# Questions at the Interface: Nanobody Changes Against a Tail Fiber Assembly Protein

The target is a tail fiber assembly protein, possibly one domain of it.

Target, numbered sequentially from its first residue: MFVYGLIGSNAQDEPLEAYLNIPAGWVFMINGRRPEDGINYYAGENGEWLVGPAPQVVQEMIIEATQKQIAALSYASDIIGAIADEIEGLEDSEEDVPDKLRTDLKAWKQYRVKVKNIDVSNAPNIEWPVPPEFF

Starting nanobody, numbered the same way: QVQLVESGGGLVQAGGSLRLSCAASGYTFSRYDTGWYRQAPGKERELVAGIMNVFDYKYYADSVKGRFTISRDNAKNTVYLQMNSLKPEDTAVYYCAAMNPRRYGFRYWGQGTQVTVSS

Co-folded model of the target and the binder:
């Protein structure tokens, strides 16, 4: 039995006969099968199983983190706009603006800056800021 | 028209479990946040748990942390509240609310579902 891995992937192939021509991106695994110890591995260029999530999985995590960042920025902007409109409406009516509105506006603006500054290329090792209490 | 319908309430003994459902219609479910609130007789309505639909962020009141779990199913337009280790002080009418971030402070309310926890 021969073991081949797709470089940068956890994919493994175990043909009965050695490949005469190894498909592009595949490599012979010099130590055999991917370990079955519950740890994530991916194939290295030198035919060894490397510890960690596969680079392809990391790219998917970066895409997800990017989508989350975009959604969080849009959500924060919507809330900031709604609070600012409420404050303006009260001021135009010569009514007192509750302190809570101003505090919430400041908190959401601070949150939006924190989200904007996230480096999504660090996925999955991202410390997402906690959004202000929205209920 | 926005519509929220709660279900799953009932009578349960202390230490028991119930699962509440909030079925939503008449709006784009993925754009709204959902909160579960409760109101005991003679008391003010209080937040129990909330879930932000945009990034699945979850909040819990201190009194229910570790016992209650909020979740959502976008395919069914439904938000759930799993209530475990129920106590008599959890007895209340439970309401779900939907909140649009573009309408700050405005909530669409369901009709409520009664939860009674007997000792």
């Amino acid at each position: 039995m021969f073991v081949y891995g797709l470089i940068g992937s956890n994919a493994q192939d175990e043909p009965l006969e050695a490949y005469l021509n190894i498909p592009a991106g595949w490599v012979f695994m010099i130590n055999g099968r991917r370990p079955e110890d519950g740890i994530n591995y991916y194939a290295g260029e030198n035919g060894e199983w490397l510890v960690g999530p596969a680079p392809q999985v990391v790219q998917e995590m970066i895409i997800e983190a990017t989508q989350k960042q975009i959604a969080a920025l849009s959500y924060a902007s919507d809330i900031i706009g709604a609070i600012a409109d409420e404050i303006e409406g009260l001021e135009d009516s010569e009514e007192d603006v509750p302190d809570k509105l101003r505090t919430d506006l400041k908190a959401w603006k601070q949150y939006r800056v924190k989200v904007k500054n996230i480096d999504v290329s660090n996925a999955p090792n991202i410390e997402w800021p906690v959004p202000p209490e929205f209920f | 028209q926005v519509q929220l319908v709660e279900s799953g309430g009932g009578l349960v003994q202390a230490g028991g479990s119930l699962r509440l459902s909030c079925a939503a219609s008449g709006y784009t479910f993925s754009r709204y946040d959902t909160g579960w609130y409760r109101q005991a007789p003679g008391k003010e309505r209080e937040l129990v748990a909330g879930i932000m639909n945009v990034f699945d962020y979850k909040y819990y009141a201190d009194s229910v942390k570790g016992r209650f779990t909020i979740s959502r199913d976008n395919a069914k337009n439904t938000v759930y509240l799993q209530m475990n280790s129920l106590k008599p002080e959890d007895t209340a009418v439970y309401y779900c609310a939907a909140m649009n971030p573009r309408r700050y402070g405005f909530r669409y309310w369901g009709q409520g579902t009664q939860v009674t926890v007997s000792s």

Every structure here, and every gain, loss or draw, is a computed estimate and not a laboratory measurement.

## Valine in place of Asp33, lysine in place of Arg102

The starting design is our first reference. Its Asp33, in CDR1, hydrogen-bonds to the target's Tyr75 and touches Phe134 and Phe135. Its Arg102, in CDR3, forms a salt bridge with the target's Asp78. Would swapping the reference for the mutant with both changes improve our hit against the target?

Result: No, it is predicted to be a lateral change, and the reference stays. Val33 loses the hydrogen bond but still touches all three aromatic residues, and Lys102 still touches Asp78 without the salt bridge. Perhaps the retained contacts, plus a new hydrogen bond from the backbone of Arg31 to Tyr75, offset the losses.

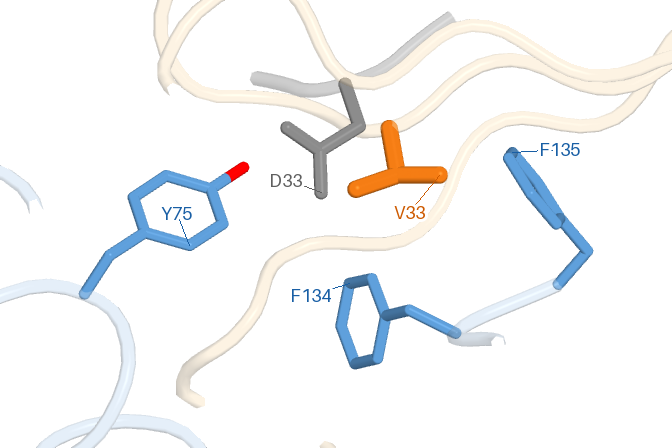
Valine in place of Asp33, with the old side chain in gray, the new one in orange and the target's Tyr75, Phe134 and Phe135 in blue. These views use one predicted model apiece and draw its polar contacts as dashes; the text goes by what most predictions agree on, which may be fewer bonds.

## Asparagine in place of Asp33, glutamate in place of Met52, leucine in place of Phe55

Asp33 is as before. In CDR2, Met52 touches the target's Tyr75 and Pro131, while Phe55 lies against Lys68, Ala72 and Tyr75. True or false: relative to the reference, these three changes favor binding to the target.

Result: False; binding is predicted to be unaffected, and the reference stays. Asn33 keeps the hydrogen bond to Tyr75 and adds one to the backbone of Phe134. Glu52 keeps only Pro131, and Leu55 moves to Trp128. Asparagine is polar like aspartate, which may be why position 33 copes, but the three effects cannot be separated.

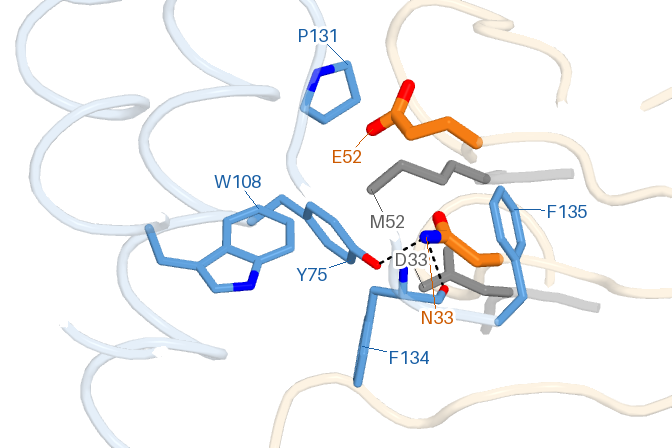
Glutamate in place of Met52 and asparagine in place of Asp33, with the target's Tyr75, Trp108, Pro131, Phe134 and Phe135.

## Tyrosine in place of Gly35, phenylalanine in place of Val54

Gly35, in CDR1, only grazes the target's Phe135. Val54, in CDR2, rests on Tyr75. What consequence do these changes have for the binding of the binder to the target?

Result: Binding is predicted to become weaker, so the reference stays. The model offers no trustworthy arrangement, so the new contacts cannot be read. Both newcomers are much larger than what they replace, and crowding is a plausible cause, though either change could be responsible.

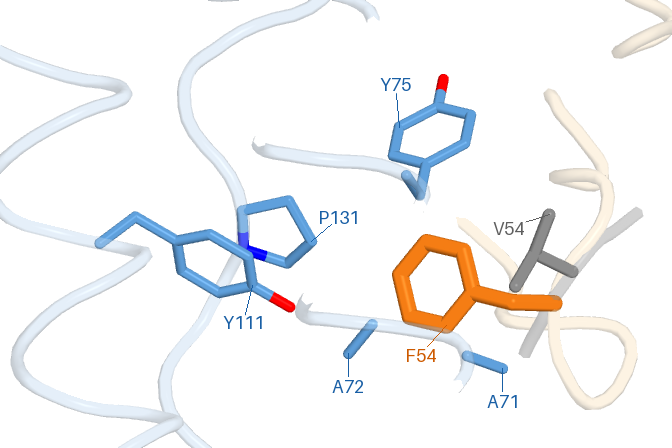
Phenylalanine in place of Val54, with the target's Ala71, Ala72, Tyr75, Tyr111 and Pro131.

## Methionine in place of Ile51, asparagine in place of Tyr57

Both residues sit in CDR2. Ile51 makes only slight contact with the target's Phe135, while Tyr57 covers Val130 and Pro131. Would swapping the reference for this mutant improve our hit against the target?

Result: No, a predicted setback; the reference stays. The binding arrangement is too uncertain to describe. Asparagine lacks tyrosine's broad aromatic ring, so lost cover over Val130 and Pro131 is a reasonable suspicion, but the pairing leaves it unproven.

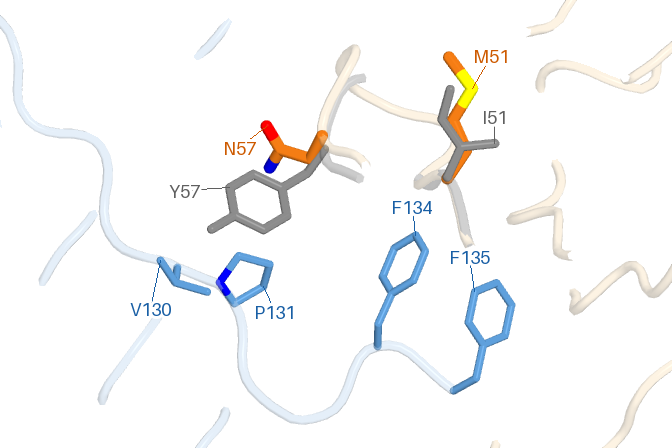
Asparagine in place of Tyr57 and methionine in place of Ile51, with the target's Val130, Pro131, Phe134 and Phe135.

## Methionine in place of Ile51, arginine in place of Tyr104

Ile51 returns with a different partner. Tyr104, in CDR3, touches the target's Ile79, Ala82, Ile83 and Leu101, and both touches and hydrogen-bonds to the target's Asp104. True or false: relative to the reference, these changes favor binding.

Result: False; they are predicted to disfavor binding, and by a large margin. The reference stays, and the mutant's pose is too unsure to interpret. Arginine could in principle suit Asp104, but its charge is a poor match for the greasy residues around it, which may matter more.

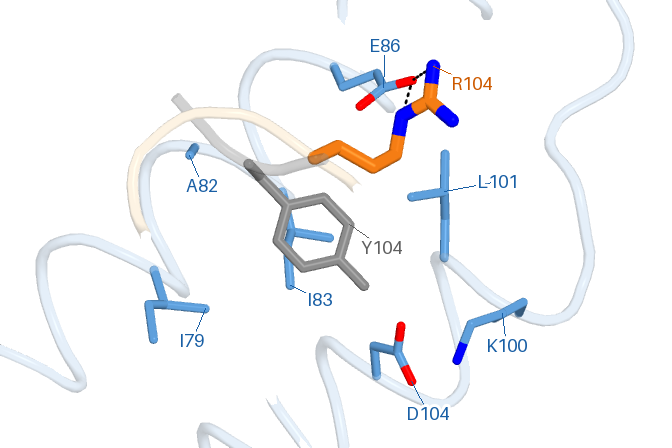
Arginine in place of Tyr104, with the target's Ile79, Ala82, Ile83, Glu86, Lys100, Leu101 and Asp104.

## Leucine in place of Tyr104, leucine in place of Arg107

Tyr104 has the contacts just described. Arg107, also in CDR3, lies at the edge of the target's Phe135. What consequence do the two leucines have for binding?

Result: Binding is predicted to become weaker, and the reference stays. Again no reliable contacts emerge. Leucine is greasy enough for Ile79 and Ile83 but cannot hydrogen-bond to Asp104 through its side chain, a likely cost, though the change at 107 may contribute.

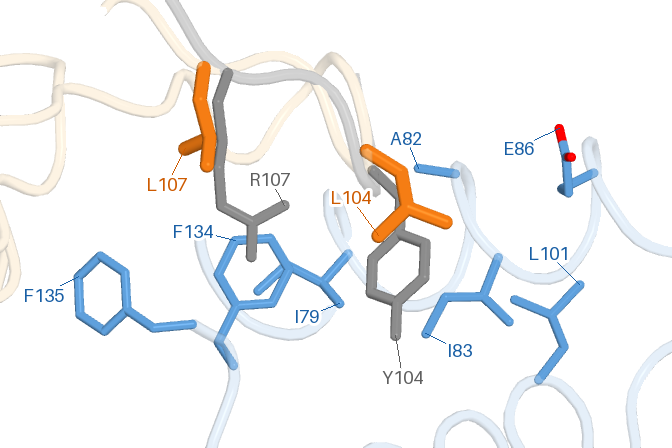
Leucine in place of Tyr104 and of Arg107, with the target's Ile79, Ala82, Ile83, Glu86, Leu101, Phe134 and Phe135.

## Lysine in place of Asp33, methionine in place of Phe55, valine in place of Tyr59

Asp33 and Phe55 have the contacts already given. Tyr59, in CDR2, touches the target's Phe135 and hydrogen-bonds to the backbone of Pro131 and Pro132. Would swapping the reference for this mutant improve our hit?

Result: No, it is predicted to be a lateral change, and the reference stays. Lys33 keeps Phe134 and Phe135 but loses Tyr75. Met55 holds Lys68 and Ala72 and adds Tyr111 and Pro131, while Val59 has no lasting contact. Methionine's long, greasy side chain may help to balance the losses.

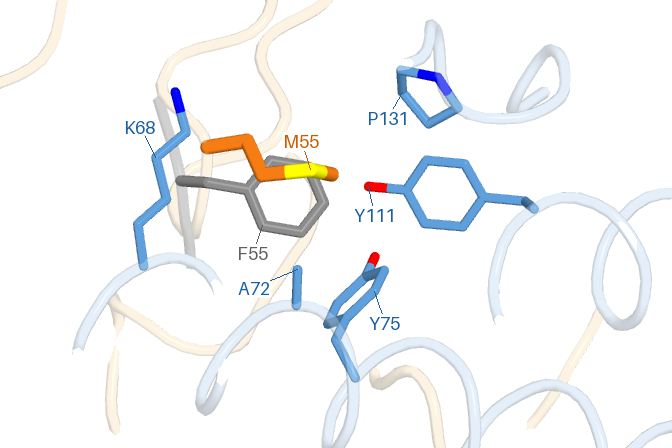
Methionine in place of Phe55, with the target's Lys68, Ala72, Tyr75, Tyr111 and Pro131.

## Serine in place of Tyr57

Here Tyr57, resting on the target's Val130 and Pro131, changes alone. True or false: relative to the reference, serine favors binding.

Result: False; it is predicted to disfavor binding, and the reference stays. The model gives no dependable view of Ser57. With nothing else altered, the loss belongs to this position, probably because serine is too small and polar to replace an aromatic ring here.

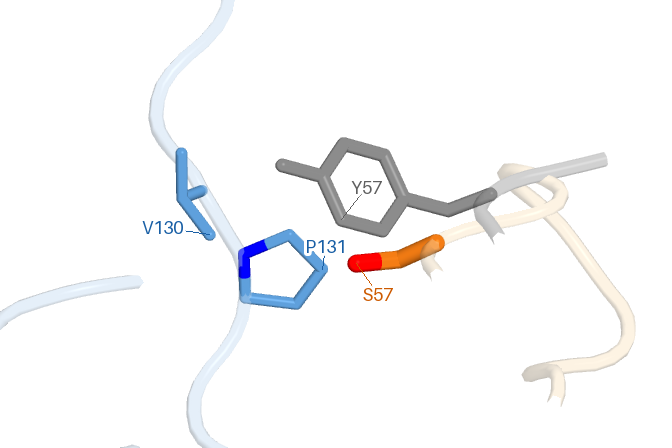
Serine in place of Tyr57, with the target's Val130 and Pro131.

## Tryptophan in place of Tyr57, phenylalanine in place of Tyr104

Both changes keep an aromatic ring. Tyr57 covers Val130 and Pro131; Tyr104 combines greasy contacts with its hydrogen bond to the target's Asp104. What consequence do they have for binding?

Result: Binding is predicted to become weaker, and the reference stays. The pose is unclear. Phenylalanine lacks tyrosine's hydroxyl and so cannot replace the side-chain hydrogen bond to Asp104, one possible reason, but tryptophan's share is unknown.

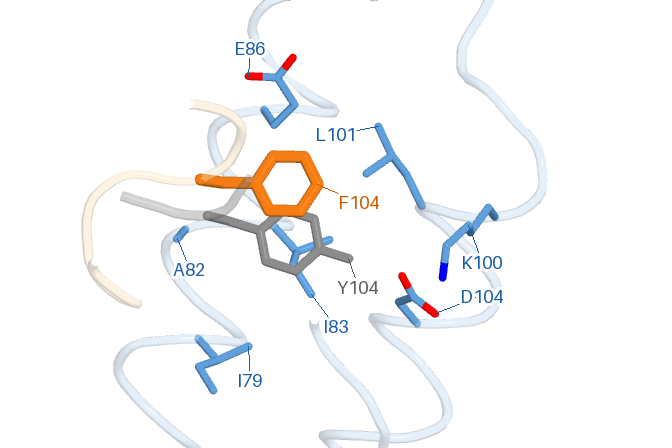
Phenylalanine in place of Tyr104, with the target's Ile79, Ala82, Ile83, Glu86, Lys100, Leu101 and Asp104.

## Proline in place of Asn53, lysine in place of Arg102

Asn53, in CDR2, has no lasting contact with the target. Arg102 holds its salt bridge with Asp78. Would swapping the reference for this mutant improve our hit?

Result: Yes, a predicted improvement, so Pro53 and Lys102 carry forward in the new reference. Pro53 now touches Tyr75, Val54 adds Ala72, Pro101 adds Asp78, and Phe55 trades Tyr75 for Trp128. Proline's greasy ring may suit aromatic Tyr75, although the two changes are not tested apart.

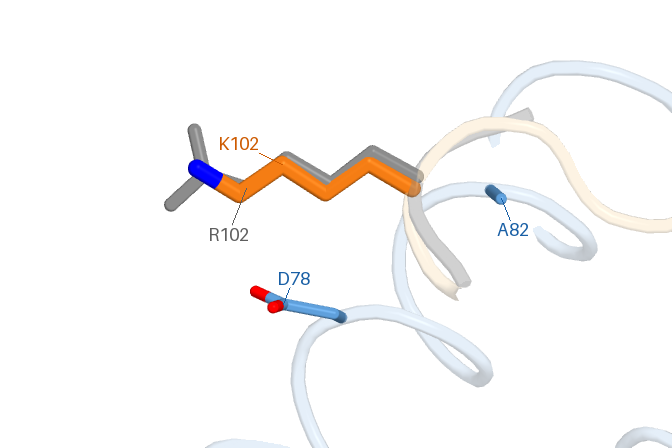
Lysine in place of Arg102, with the target's Asp78 and Ala82.

## Tryptophan in place of Tyr57, arginine in place of Pro101, lysine in place of Arg107

In the new reference, Tyr57 still covers Val130 and Pro131, Pro101 in CDR3 touches the target's Tyr75, Asp78 and Ile79, and Arg107 touches Phe135. True or false: relative to the reference, these changes favor binding.

Result: False; they are predicted to disfavor binding, and the reference stays. Yet Trp57 adds Trp128, and Arg101 adds a salt bridge with Asp78. Against that, Lys107 loses Phe135 and Phe55 loses Trp128. The contacts do not clearly explain the outcome.

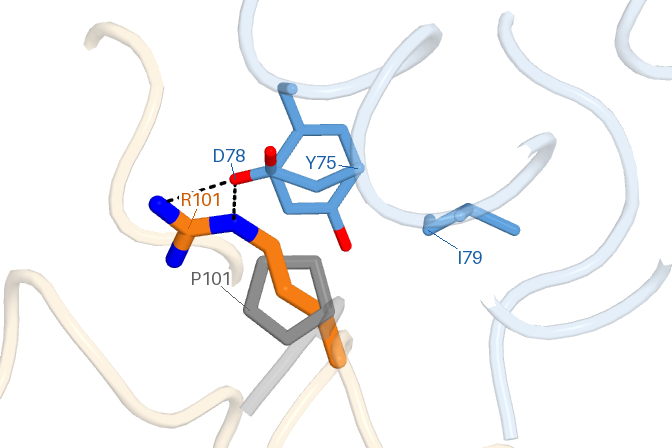
Arginine in place of Pro101, with the target's Tyr75, Asp78 and Ile79.

## Leucine in place of Phe55

Phe55 now touches the target's Lys68, Ala72 and Trp128, and it changes alone. What consequence does leucine have for binding?

Result: None; binding is predicted to be unchanged, and the reference stays. Leu55 keeps Lys68 and Trp128 but gives up Ala72. Leucine is also greasy, which probably lets it stand in for the ring.

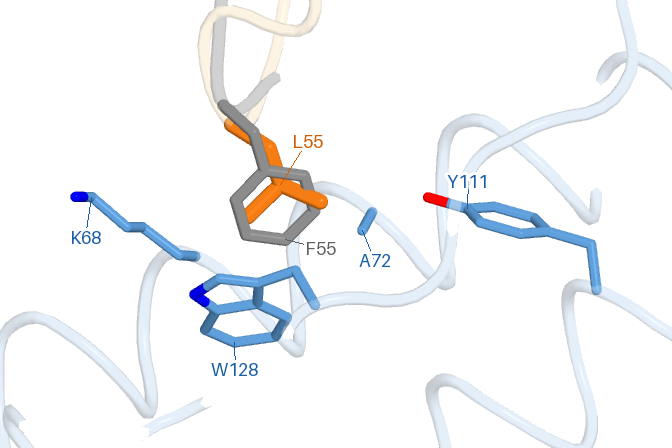
Leucine in place of Phe55, with the target's Lys68, Ala72, Tyr111 and Trp128.

## Threonine in place of Val54, proline in place of Tyr57, tryptophan in place of Tyr59

All three lie in CDR2. Val54 touches the target's Ala72 and Tyr75, Tyr57 covers Val130 and Pro131, and Tyr59 touches Glu133 and Phe135. Would swapping the reference for this mutant improve our hit?

Result: No, a predicted setback; the reference stays. Thr54 touches only Ala71, Pro57 merely brushes Trp128 and Pro129, and Trp59 keeps Phe135 but not Glu133. Phe55 also loses Trp128. Reduced greasy contact is a likely cause, shared in unknown proportions.

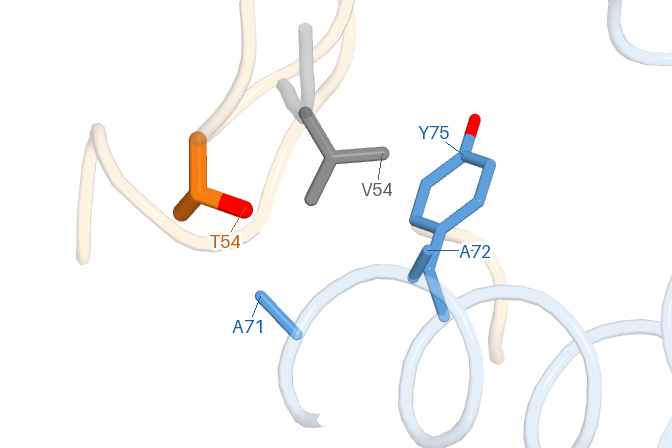
Threonine in place of Val54, with the target's Ala71, Ala72 and Tyr75.

## Histidine in place of Met99, valine in place of Lys102

Both residues are in CDR3. Met99 touches the target's Phe134 and Phe135, and Lys102 touches Asp78. True or false: relative to the reference, these changes favor binding.

Result: False; they are predicted to disfavor binding, and the reference stays. His99 keeps only Phe134, while Asp33 and Met52 both lose that residue. Val102 still touches Asp78 but brings no positive charge to it, which may hurt, though histidine may be equally to blame.

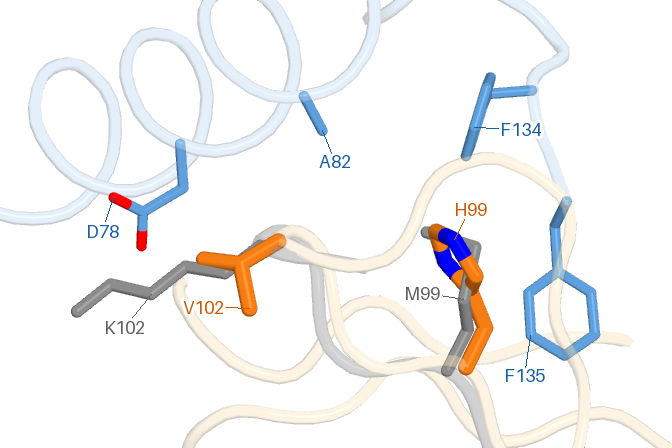
Valine in place of Lys102 and histidine in place of Met99, with the target's Asp78, Ala82, Phe134 and Phe135.

## Tryptophan in place of Asp33, isoleucine in place of Val54, aspartate in place of Tyr104

Asp33 hydrogen-bonds to Tyr75, Val54 touches Ala72 and Tyr75, and Tyr104 both fills its greasy site and hydrogen-bonds to the target's Asp104. What consequence do the three changes have for binding?

Result: Binding is predicted to become much weaker, and the reference stays. No contacts can be assigned with confidence. Aspartate would bring a second negative charge towards the target's Asp104, a plausible source of repulsion, but the other two changes may share the damage.

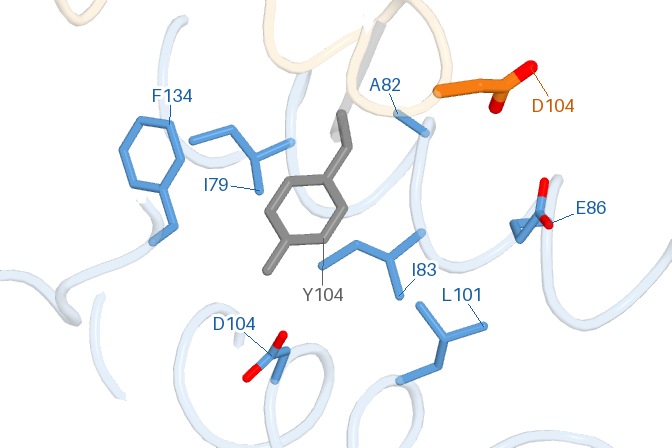
Aspartate in place of Tyr104, laid onto the earlier design's pose, with the target's Ile79, Ala82, Ile83, Glu86, Leu101, Asp104 and Phe134.

## Serine in place of Gly105

Gly105, in CDR3, has no lasting contact with the target, and it changes alone. Would swapping the reference for this mutant improve our hit?

Result: Yes, a predicted improvement, and Ser105 joins the reference. It hydrogen-bonds to the target's Glu86, and Tyr57 gains a hydrogen bond to Glu133, while Pro101 loses Asp78. Serine supplies a polar side chain that glycine lacks, the likeliest reason for the gain.

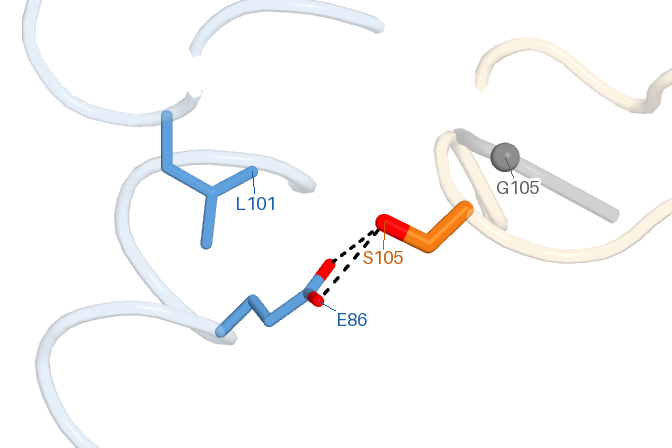
Serine in place of Gly105, with the target's Glu86 and Leu101.

## Threonine in place of Asp33, leucine in place of Phe55, valine in place of Ala97

Asp33 hydrogen-bonds to Tyr75 and touches Phe135. Phe55 touches Lys68, Ala72 and Trp128. Ala97, in CDR3, only skims Phe135. True or false: relative to the reference, these changes favor binding.

Result: True, as a prediction, and all three join the reference. Thr33 keeps the hydrogen bond and touches Phe134 and Phe135, Leu55 keeps all its partners, and Val97 settles on Phe135. Tyr57 and Tyr59 shift from Glu133 to Phe134. Since leucine at 55 is neutral alone in an earlier reference, the gain may owe more to the other two, perhaps through added greasy contact.

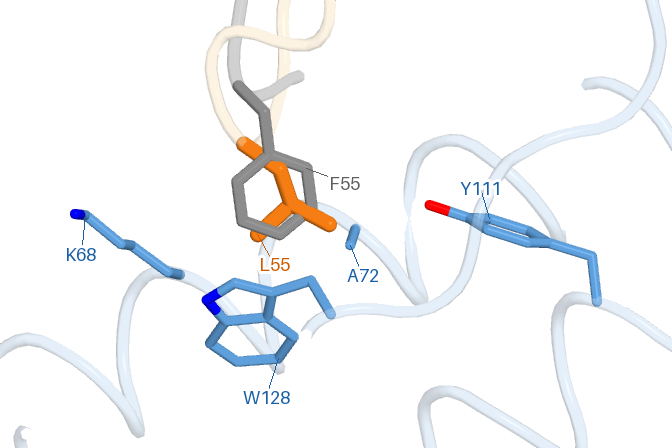
Leucine in place of Phe55, with the target's Lys68, Ala72, Tyr111 and Trp128.

## Proline in place of Ala98

Ala98, in CDR3, makes faint contact with the target's Phe135, and it changes alone. What consequence does proline have for binding?

Result: Binding is predicted to become weaker, and the reference stays. Pro98 has no lasting contact, Val97 loses Phe135, and Tyr57 and Tyr59 lose Phe134, despite a few gains elsewhere in CDR3. Proline stiffens the backbone, which may disturb its neighbors.

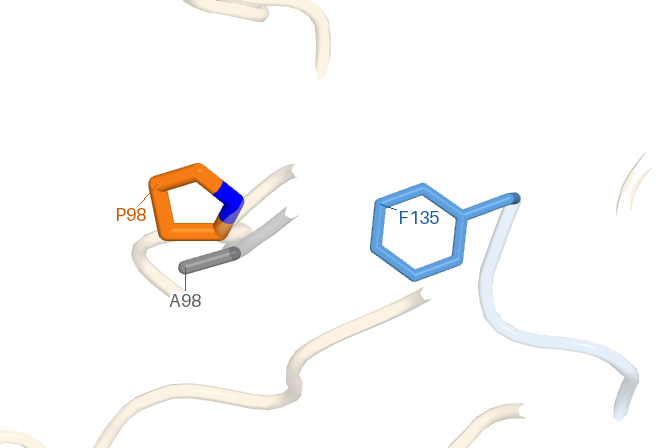
Proline in place of Ala98, with the target's Phe135.

## The overall best design

The best design carries Thr33, Pro53, Leu55, Val97, Lys102 and Ser105. It is predicted to be far better than the start, though its modelled pose earns only moderate confidence.

Final nanobody: QVQLVESGGGLVQAGGSLRLSCAASGYTFSRYTTGWYRQAPGKERELVAGIMPVLDYKYYADSVKGRFTISRDNAKNTVYLQMNSLKPEDTAVYYCVAMNPKRYSFRYWGQGTQVTVSS

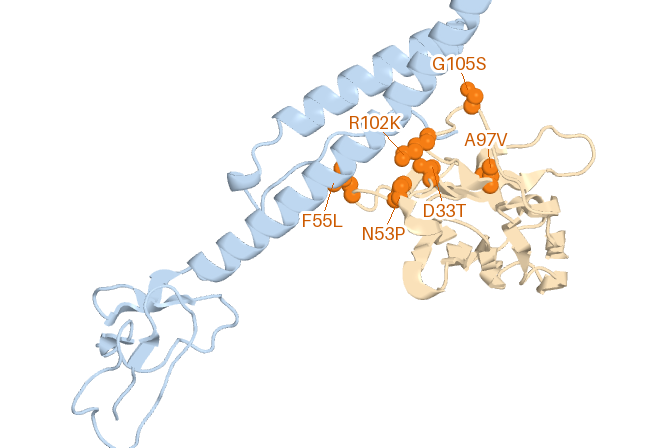
The whole final complex, with the target in pale blue, the binder in pale orange and the side chains that differ from the start as orange spheres.

## What this target wants from a binder

The predictions favor tyrosine at binder position 57, over the target's Val130 and Pro131. Serine alone weakens binding, and asparagine, tryptophan and proline appear only in weaker mutants. They also favor tyrosine at 104, where a ring meets Ile79 and Ile83 and a hydroxyl can serve Asp104. Arginine, leucine, phenylalanine and aspartate all accompany losses there, though never alone.

Serine at 105, reaching Glu86, is the clearest single gain. At 102, a positive charge facing Asp78 looks sensible: lysine is accepted, while valine appears in a weaker mutant. Proline at 53, against Tyr75, and valine at 97, against Phe135, come with gains but are not isolated.

Some positions are forgiving. Leucine works at 55, and position 33 accepts several small or polar side chains near Tyr75 and Phe135, although tryptophan there accompanies a large loss.

What should a designer avoid? The predictions speak against proline at 98 and, less certainly, against replacing Val54, since phenylalanine, threonine and isoleucine all appear in weaker mutants. Finally, an added salt bridge is no guarantee: arginine at 101 gains one with Asp78, yet its mutant is still predicted to bind less well.